# Dressing a Nanobody for a Greasy Helical Face

How does a small protein hold on to a surface that is oily in the middle and charged around the edge? The site here lies mostly on helices. A90, L93 and A94 offer shallow, greasy ground with nothing to hydrogen bond through their side chains, while D50, R54, K86, K89 and K129 bring charge close by. A binder has to cover the first group without leaving the second unsatisfied.

The target is Actin-related protein 2/3 complex subunit 5, from Basidiomycota, part of the assembly that starts branched actin filaments. The sequence shown may be one domain of it.

Target sequence: MSASTAALSGTNFRRIDIDQYDEDRVDPSSLYHPDPRGPAQALAGAQEKDRTVRGLLQRGDVGSALKEVLREGEWPYGEDSVPETKQAKATALATVLSILNSTRSTDIPALVQQLDPSEQVTLMKYLYKAMENLGDTSGNVVLGWHEKLTEVAGIGCIVRVMSDRRRV

The binder is a nanobody, numbered sequentially along its chain, not by an antibody scheme.

Starting binder: QVQLVESGGGLVQAGGSLRLSCAASGITSVILNMAWYRQDPGKQRALVARITLSGFANYDDSVKGRFTISRDNAKNTVHLQMNSLKPEDTAVYYCNAKIYNDRNDYWGQGTQVTVSS

Predicted structure:
């Protein structure tokens, strides 16, 4: 006799199979916001922006280069496990690094002030990503940009970076 | 396993040229940066030149105009063309690579460059 099963009176609707919880839990990797463009389009877009930025940097137009690479809705943020998405994200990061390395430190405050709040959050995401990938030997430029961006954008920018599920 | 193998070092007279090459193998991700560093006896390695995935290059001031870094992304190779060499350029040169989403630094075993006066 199934006991009664016990009827789990008390309106608890959950099944008693604890293994069910483990199987139903959200995979932490699914917490990233998907990129609606699909992997091939994201890669092609990142490569086109890289070419555009290279041209702007050759002309000395760092401000337009920053706004191009940081434009809302256009930077790649899909899942790293997808090869073309990984390539797109690496290309975008490399494009940002080219801009950071080509900029005089005395120009950074004015450049950051030209960015709107969304662009500032995106730049901060790239700075933290750069710190994760570059190690100690390449950090001075990135740390300089981080310092100036924080001075202009405030601590709230950092909080928004940490709460935004779109990952560079 | 990621491996970097340098070649092209050697002995050369001042004013001469050398071309260093570095091939990366075992790459399962994307190489963001490739670079050349030099090391003098008893000193830390110092950056000579770096090139990003997009081809943007940076140089130490002492080598600008004389050295040119280039990379071939399809072959995962980086080159350093060293022209107008001076005795001060004598050092062990190391290839370095930084890989996307990998915190490790990868280094070659080094290649000796000796510039005699």
């Amino acid at each position: 006799m199934s006991a009664s099963t016990a009827a789990l009176s008390g309106t608890n609707f959950r099944r008693i199979d604890i293994d069910q919880y483990d199987e139903d839990r959200v995979d932490p990797s699914s917490l990233y916001h998907p990129d609606p463009r699909g992997p091939a389009q994201a890669l092609a877009g990142a490569q086109e922006k890289d070419r555009t930025v290279r041209g702007l940097l050759q002309r000395g137009d760092v401000g337009s280069a920053l706004k191009e690479v940081l434009r809302e809705g256009e930077w790649p943020y899909g899942e790293d496990s997808v090869p073309e998405t990984k390539q797109a994200k690496a290309t975008a990061l490399a494009t940002v690094l080219s801009i950071l390395n080509s900029t005089r430190s005395t120009d950074i405050p004015a450049l950051v002030q030209q960015l709107d709040p969304s662009e500032q959050v995106t730049l901060m995401k790239y700075l933290y990503k750069a710190m994760e990938n570059l190690g100690d030997t390449s950090g001075n430029v990135v740390l300089g940009w981080h310092e100036k961006l924080t001075e202009v954008a405030g601590i709230g920018c950092i909080v928004r970076v940490m709460s935004d599920r779109r990952r560079v | 396993q990621v491996q970097l193998v340098e070649s092209g070092g050697g002995l050369v007279q001042a004013g001469g040229s050398l071309r260093l090459s570095c091939a990366a193998s075992g790459i399962t991700s994307v190489i963001l940066n490739m670079a050349w560093y030099r090391q003098d006896p008893g000193k830390q390695r110092a950056l000579v030149a770096r090139i990003t995935l997009s081809g943007f290059a940076n140089y130490d001031d002492s080598v600008k105009g004389r050295f040119t870094i280039s990379r071939d992304n399809a072959k995962n190779t980086v080159h350093l063309q060293m022209n107008s060499l001076k005795p001060e350029d004598t050092a062990v040169y190391y290839c370095n690579a930084k890989i996307y989403n990998d915190r490790n630094d990868y280094w070659g075993q080094g290649t000796q460059v000796t510039v005699s006066s």

Both the structures and the outcomes here are computed from modelled complexes, not measured, so whether any of these designs truly binds is unknown.

In the starting model, binder residues V30 and L32 (CDR1) and L53 (CDR2) cover the greasy ground, and Y100 (CDR3) lies across K86, K89, A90, L93 and K129. S54 and N101 supply hydrogen bonds. Each round alters the incumbent, the best design so far.

## 1. L32M, T52R and L53Y

What happens when three neighbouring positions change together? L32 rests against target residues A90, L93 and N133, T52 hydrogen bonds to S98, and L53 covers A90, T91 and A94.

The triple variant is predicted to bind far more weakly, so the incumbent stays. The model gives no trustworthy placement for the new side chains. T52R may contribute by bringing a positive charge to a spot where the old residue met only a neutral serine, but the three substitutions cannot be separated.

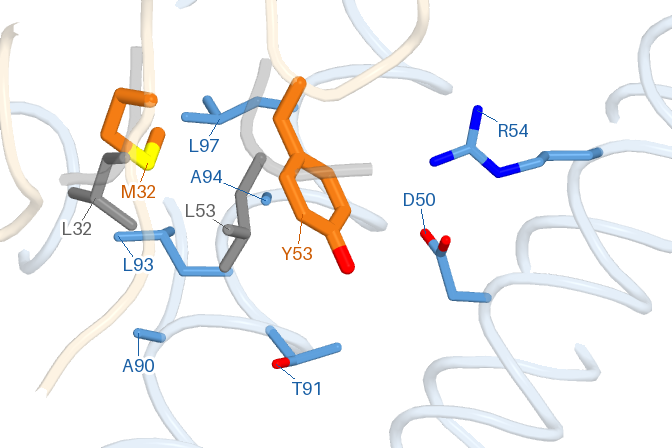
L32M and L53Y near target residues D50, R54, A90, T91, L93, A94 and L97, with old side chains gray, new ones orange and the target blue. These views use one predicted model apiece and draw its polar contacts as dashes; the text follows the consensus of the predictions, so the two can differ.

## 2. S29G and S54N

Can a slightly longer polar side chain do more than serine? S54 hydrogen bonds to D50, and its backbone bonds to R54. S29, in CDR1, only grazes K86.

With S29G and S54N together, the modelled interaction gets stronger, and this pair becomes the incumbent. N54 keeps the bonds to D50 and R54, adds one to S98, and rests against D50 and A94. G29 has no lasting contact. Elsewhere, Y100 gains a hydrogen bond to the backbone of V168, L32 trades A90 for A94, and K98 loses its bond to the backbone of L134. Asparagine's extra polar reach is a likely reason, though S29G could also contribute.

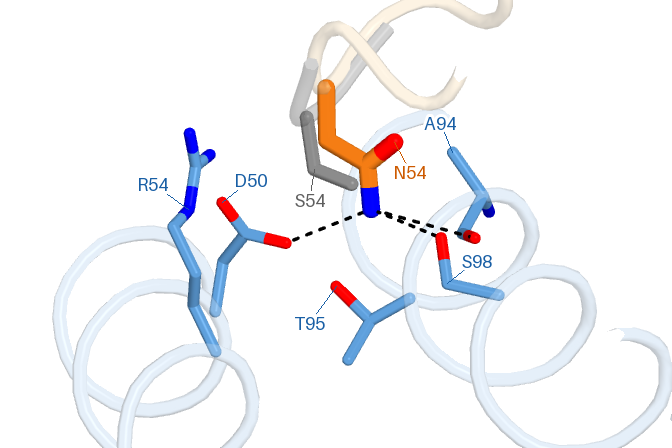
S54N near target residues D50, R54, A94, T95 and S98.

## 3. V30L, N54A and F56T

How much does the site depend on polarity at 54? N54 now bonds to D50, S98 and, through its backbone, R54. V30 covers K86, Q87 and A90, while F56 (CDR2) lightly brushes S98, N101 and S102.

This combination is predicted to destabilize the complex severely, and the incumbent holds. No reliable pose emerges. Alanine cannot make the side-chain hydrogen bonds of N54, which probably hurts, but the other two substitutions share the suspicion.

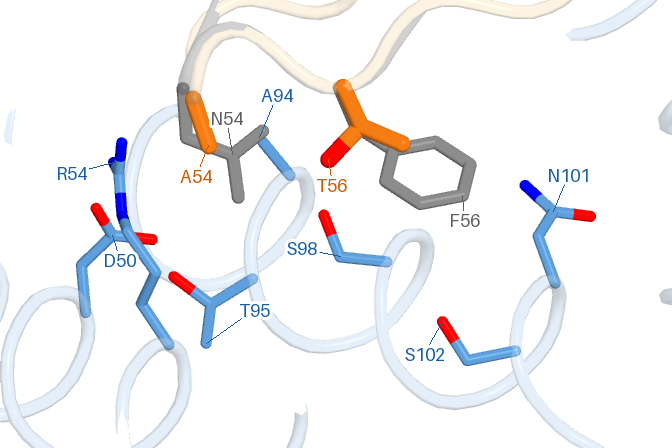
N54A and F56T laid onto the earlier design's pose, near target residues D50, R54, A94, T95, S98, N101 and S102.

## 4. L53S and Y100I

What if one greasy residue turns polar and one aromatic ring turns into a branched chain? L53 lies on A90 and T91. Y100 covers K86, K89, A90, L93 and K129, and bonds to the backbone of V168.

The modelled interaction becomes far weaker, and the incumbent is kept. The variant's contacts cannot be read with any assurance. Serine gives up greasy cover and isoleucine gives up the ring, so either loss could matter.

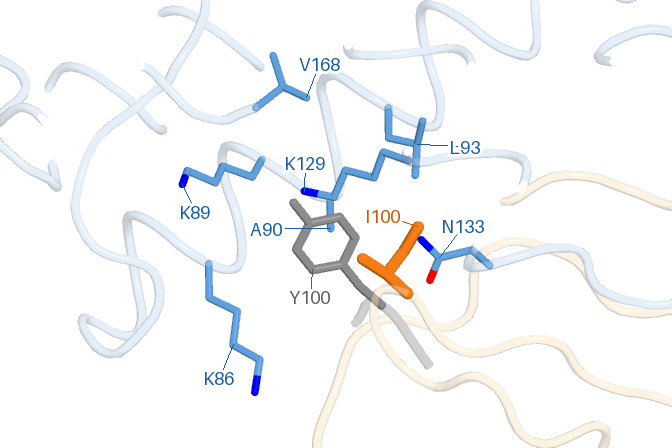
Y100I near target residues K86, K89, A90, L93, K129, N133 and V168.

## 5. V30M

Would a longer, more flexible greasy side chain serve as well as valine? V30 sits in CDR1 against K86, Q87 and A90, and this time it changes alone.

V30M is predicted to bind more weakly, a plain loss but not a collapse, and V30 remains. M30 touches the same three residues. The differences lie elsewhere: N101 loses its bonds to D80 and K129, and Y100 loses its bond to V168, while F56 gains L57, K98 regains the backbone of L134, and Y100 gains N133. The lost polar contacts may explain the drop, but the contacts do not show why a change at 30 would cause them.

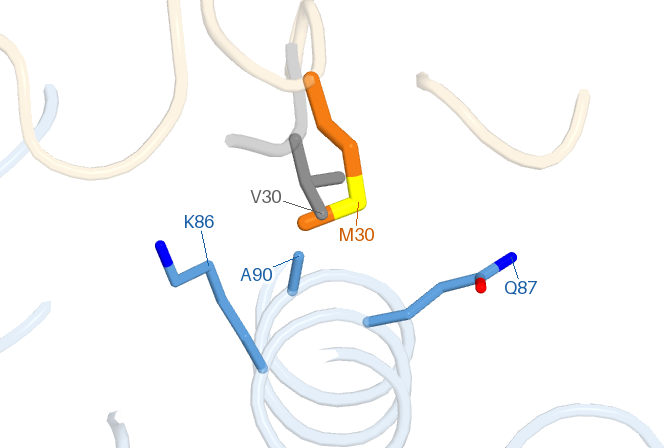
V30M near target residues K86, Q87 and A90.

## 6. V30N, R50K and L53N

Can asparagine replace two greasy residues at once? V30 lies against K86, Q87 and A90, and L53 against A90 and T91. R50, in CDR2, makes only light contact with T137 and S138, and lysine would keep its charge.

The complex is predicted to be strongly destabilized, and the incumbent survives. Its new side chains have no dependable placement. Putting polar groups over A90 is a plausible cause, although the combination hides which substitution does the damage.

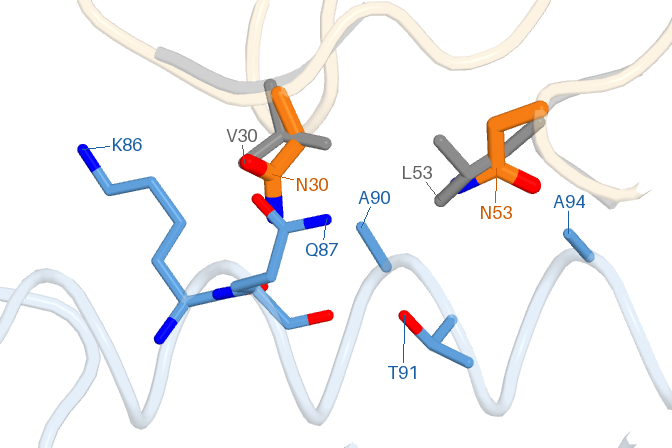
V30N and L53N laid onto the earlier design's pose, near target residues K86, Q87, A90, T91 and A94.

## 7. N54M

With everything else fixed, could a greasy side chain at 54 make better use of nearby A94? N54 touches A94 too, but it also bonds to D50 and S98, with a backbone bond to R54.

The answer from the model is a much weaker interaction, so N54 stays. No clear pose replaces the old one. Here a single substitution carries the whole effect: methionine cannot replace asparagine's side-chain hydrogen bonds, which is the likely reason.

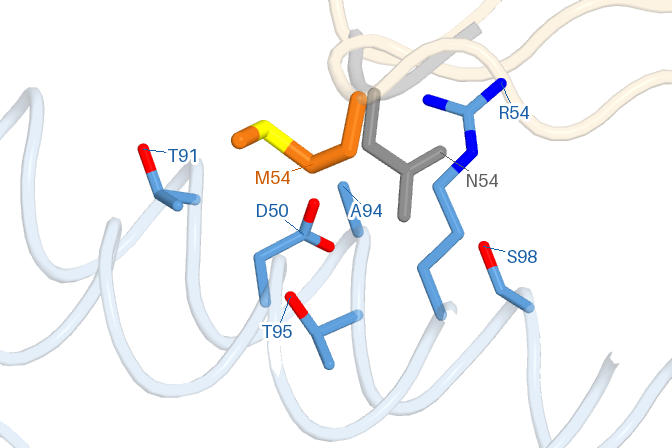
N54M near target residues D50, R54, T91, A94, T95 and S98.

## 8. N33L, N54Y and Y100R

If 54 needs polarity, might tyrosine do? N54 holds D50, S98 and R54 as before. N33, in CDR1, has no lasting contact with the target, and Y100 lies among K86, K89 and K129 as well as A90 and L93.

Together these changes are predicted to make binding far weaker, leaving the incumbent in place. The variant's interface stays unresolved. Y100R sets a positive charge among three lysines, so repulsion is a reasonable suspect, but not an isolated one.

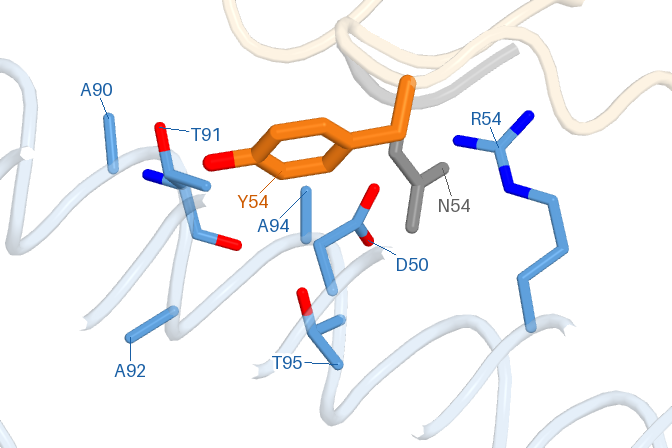
N54Y laid onto the earlier design's pose, near target residues D50, R54, A90, T91, A92, A94 and T95.

## 9. Y100G

What is the side chain at 100 worth by itself? Y100 covers K86, K89, A90, L93 and K129 and bonds to the backbone of V168. Glycine keeps the chain and removes the side chain.

Y100G is predicted to destabilize the complex badly, and the incumbent keeps its tyrosine. The model cannot settle the variant on the site. As the only substitution, it ties the large loss to position 100, most likely through the missing greasy, aromatic cover.

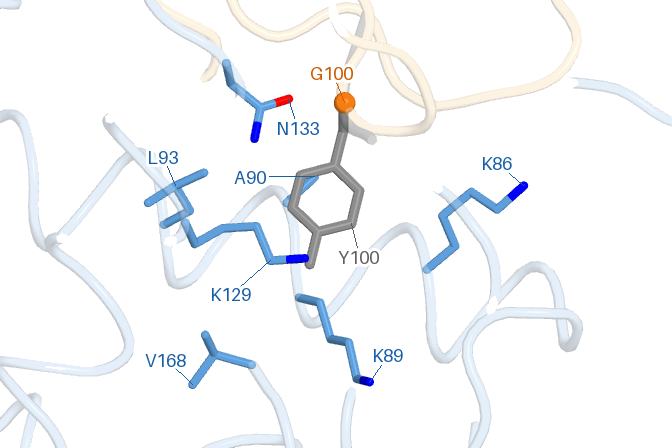
Y100G laid onto the earlier design's pose, near target residues K86, K89, A90, L93, K129, N133 and V168.

## 10. R50H and F56Q

Do residues at the edge of the contact tolerate change? R50 just meets T137 and S138, and F56 just meets S98, N101 and S102.

Predicted binding falls steeply, and the incumbent is unchanged. No firm contacts can be assigned to H50 or Q56. The light contacts of the old residues do not explain so large a loss, nor can the two substitutions be told apart.

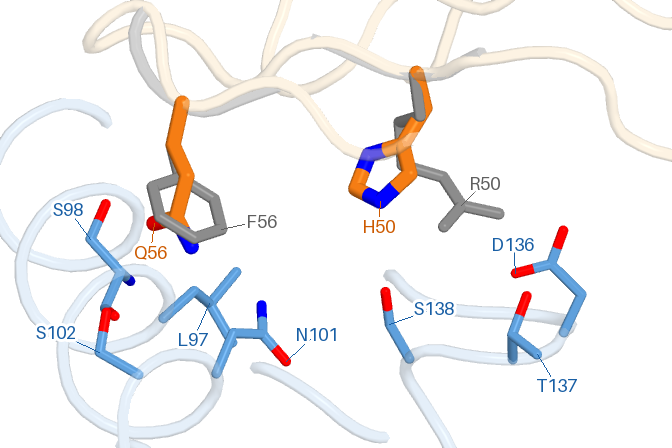
R50H and F56Q laid onto the earlier design's pose, near target residues L97, S98, N101, S102, D136, T137 and S138.

## 11. V30H, N54H and N101L

Can histidine stand in at 30 and 54 while leucine takes over at 101? V30 covers K86, Q87 and A90, and N54 bonds to D50, S98 and R54. N101, in CDR3, bonds to D80 and K129, with its backbone reaching N133.

The modelled interaction weakens dramatically, and the incumbent remains. Where the new side chains go is uncertain. Leucine cannot form the side-chain hydrogen bonds of N101, one probable cost among three changes.

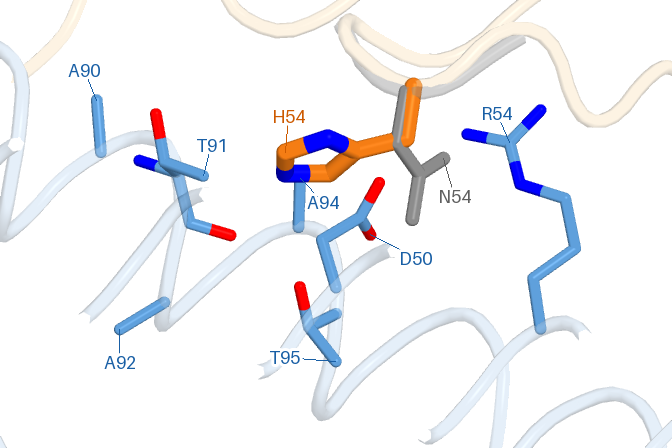
N54H laid onto the earlier design's pose, near target residues D50, R54, A90, T91, A92, A94 and T95.

## 12. N54Y, K98N and R103F

Does tyrosine at 54 fare differently in other company? N54 makes its bonds to D50, S98 and R54, while the CDR3 residues K98 and R103 merely skim N133 and E132.

Again the complex is predicted to be far less stable, and nothing is carried forward. The pose is too uncertain to interpret. Tyrosine is polar but much bulkier than asparagine, so poor fit at 54 is a fair guess, with the CDR3 substitutions still possible contributors.

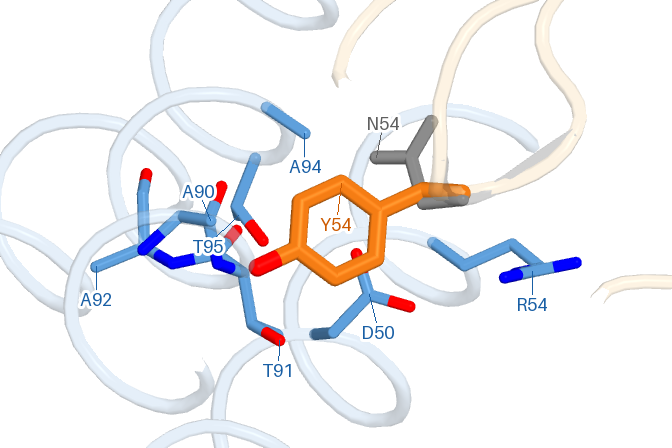
N54Y laid onto the earlier design's pose, near target residues D50, R54, A90, T91, A92, A94 and T95.

## 13. G29A and L53M

Are two mild changes safe? G29 has no lasting target contact, and alanine adds only a methyl group. L53 covers A90 and T91, and methionine stays greasy.

Mild or not, the pair is predicted to bind much more weakly, and the incumbent stands. The model offers no convincing arrangement. Polarity barely changes, and the contacts do not explain the size of the loss.

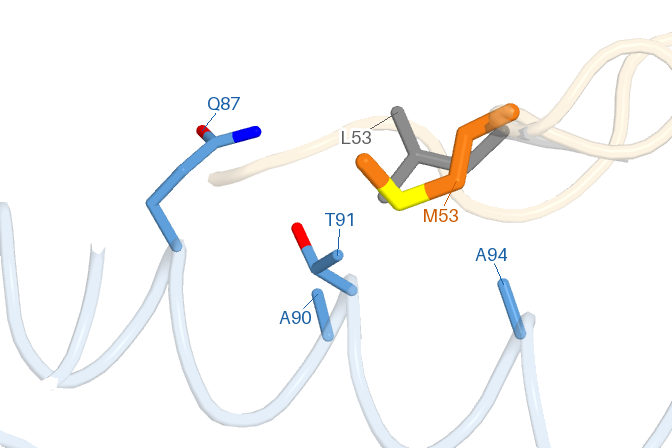
L53M laid onto the earlier design's pose, near target residues Q87, A90, T91 and A94.

## 14. L32F, L53I and Y100F

What if the greasy residues are reshaped but stay greasy? L32 rests on L93 and A94, and L53 on A90 and T91. Y100 covers K86, K89, A90, L93 and K129, and would give up the hydroxyl along with its bond to V168.

The trio is predicted to bind more tightly and becomes the incumbent. F32 now covers A90, L93, A94 and L97, while I53 keeps only A90. F100 holds K86, K89, A90 and K129 and swaps L93 for N133. There are costs: V30 loses A90, and N101 loses its bond to D80. Wider aromatic cover from F32 is a likely gain, but credit belongs to the trio.

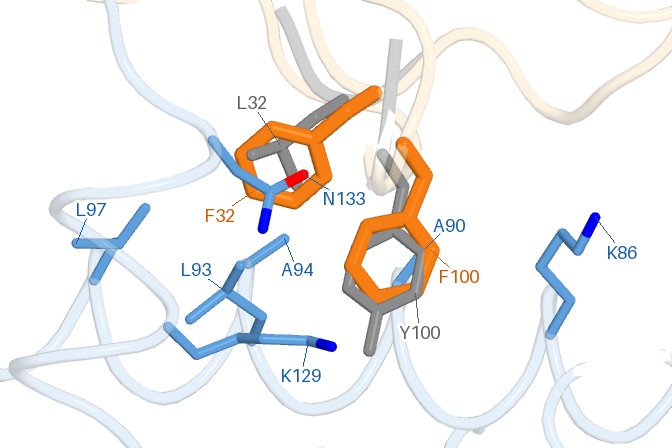
L32F and Y100F near target residues K86, A90, L93, A94, L97, K129 and N133.

## 15. V30I, N54L and N101G

Does the new incumbent relax the demands at its polar positions? N54 bonds to D50 and, by its backbone, to R54. N101 bonds to K129, with a backbone bond to N133. V30 now touches only K86.

It seems not: the interaction is modelled as far weaker, and the incumbent persists. The variant's pose is left unclear. Leucine and glycine both lack side chains that can hydrogen bond, which probably matters, though V30I is not cleared.

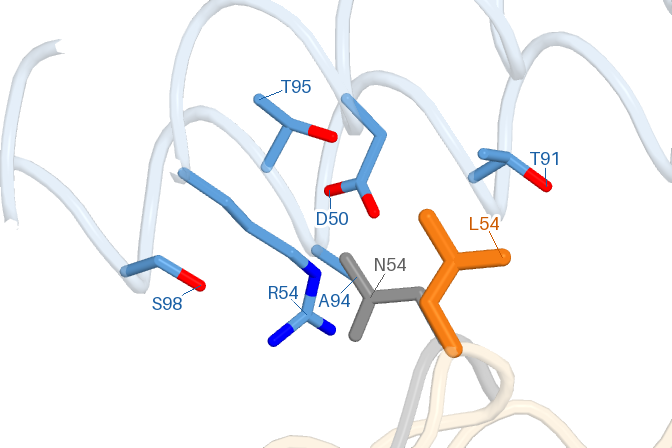
N54L laid onto the earlier design's pose, near target residues D50, R54, T91, A94, T95 and S98.

## 16. I53N

Must 53 be greasy, even though I53 touches only A90? Asparagine tests this alone.

I53N is predicted to destabilize the complex heavily, so I53 remains. No secure contact appears for N53. With no partner substitution to blame, the loss belongs to this change, and a polar group over alanine is the probable reason.

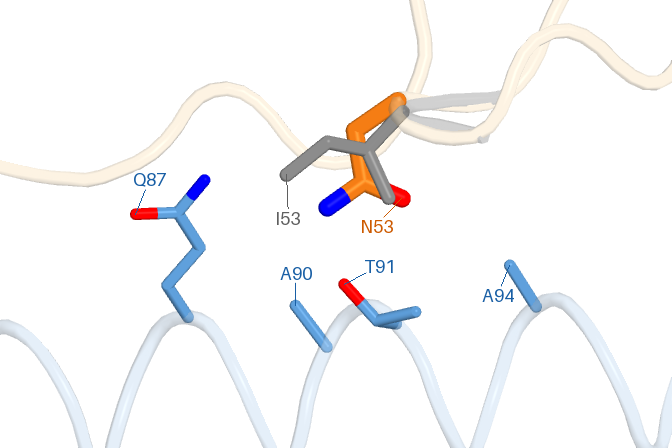
I53N laid onto the earlier design's pose, near target residues Q87, A90, T91 and A94.

## 17. I53L and G55N

Could leucine return to 53, with asparagine beside it? I53 covers A90, and G55 (CDR2) lightly meets R54.

Predicted binding drops sharply, and the incumbent is retained. The model does not commit to a pose. Since leucine served at 53 in earlier incumbents, G55N or the altered surroundings may be at fault, but the contacts do not decide.

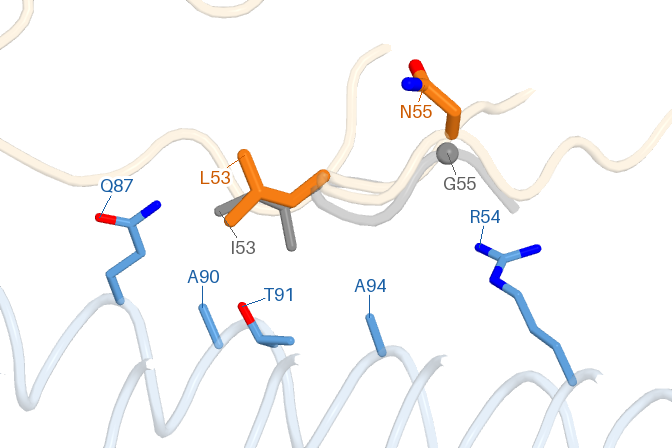
I53L and G55N laid onto the earlier design's pose, near target residues R54, Q87, A90, T91 and A94.

## 18. T52M

Is there unused greasy ground beside 52? In this incumbent T52, in CDR2, rests on A94. Methionine is longer and less polar.

T52M alone is predicted to stabilize the complex, and it is carried forward. M52 keeps A94 and adds L97. Nearby, N54 gains hydrogen bonds to S98 and to the backbone of A94. Extra greasy cover is the likely direct benefit.

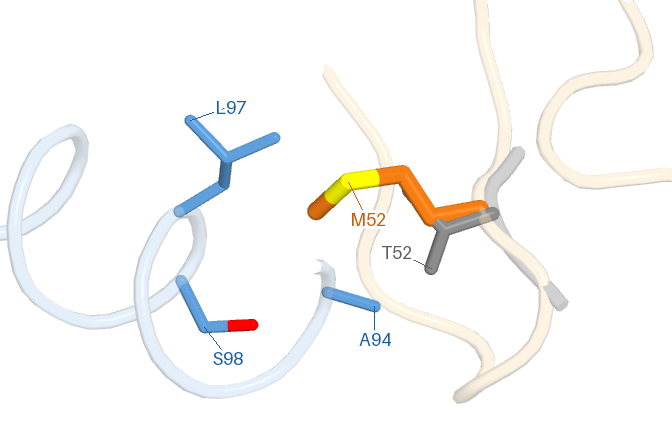
T52M near target residues A94, L97 and S98.

## The best design

The design from round 18 is the overall best, and it is predicted to bind far more tightly than the start. It carries S29G, L32F, T52M, L53I, S54N and Y100F.

Best binder: QVQLVESGGGLVQAGGSLRLSCAASGITGVIFNMAWYRQDPGKQRALVARIMINGFANYDDSVKGRFTISRDNAKNTVHLQMNSLKPEDTAVYYCNAKIFNDRNDYWGQGTQVTVSS

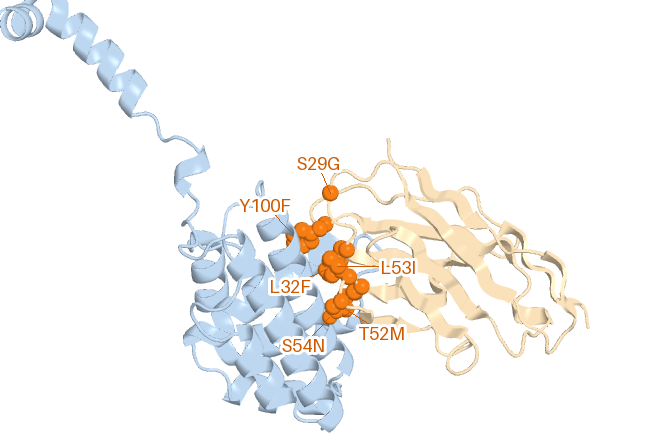
The whole final complex, with the target pale blue, the binder pale orange, and the side chains that differ from the start as orange spheres.

## What this target wants from a binder

The predictions favor a greasy centre pinned by a few exact polar contacts. Over A90, L93, A94 and L97, they favor phenylalanine at 32, methionine at 52 and isoleucine at 53. The case for 52 is the cleanest, since T52M wins alone; F32 and I53 arrive together with F100. At 53, asparagine fails alone, so polar residues look like a poor choice there. Leucine works in the earlier designs, yet its return alongside G55N fails, so greasiness alone does not guarantee success.

Position 54 favors asparagine, whose side chain bonds to D50 and S98 while its backbone reaches R54. Methionine fails there alone, and alanine, leucine, histidine and tyrosine all fail in combinations. Small and polar is the best summary, with serine workable at the start.

Position 100 favors an aromatic ring among K86, K89 and K129. Tyrosine and phenylalanine both serve, and glycine fails alone. Isoleucine and arginine fail in company, and adding positive charge beside those lysines looks unwise.

Valine is the safest choice at 30: methionine alone is worse, and every other replacement sits in a failed combination. Keeping N101 preserves its bond to K129, though its replacements are never tested singly. R50 and F56 also deserve caution. In the best model R50 bonds to T137 and F56 covers S98 and N101, but no round isolates either one.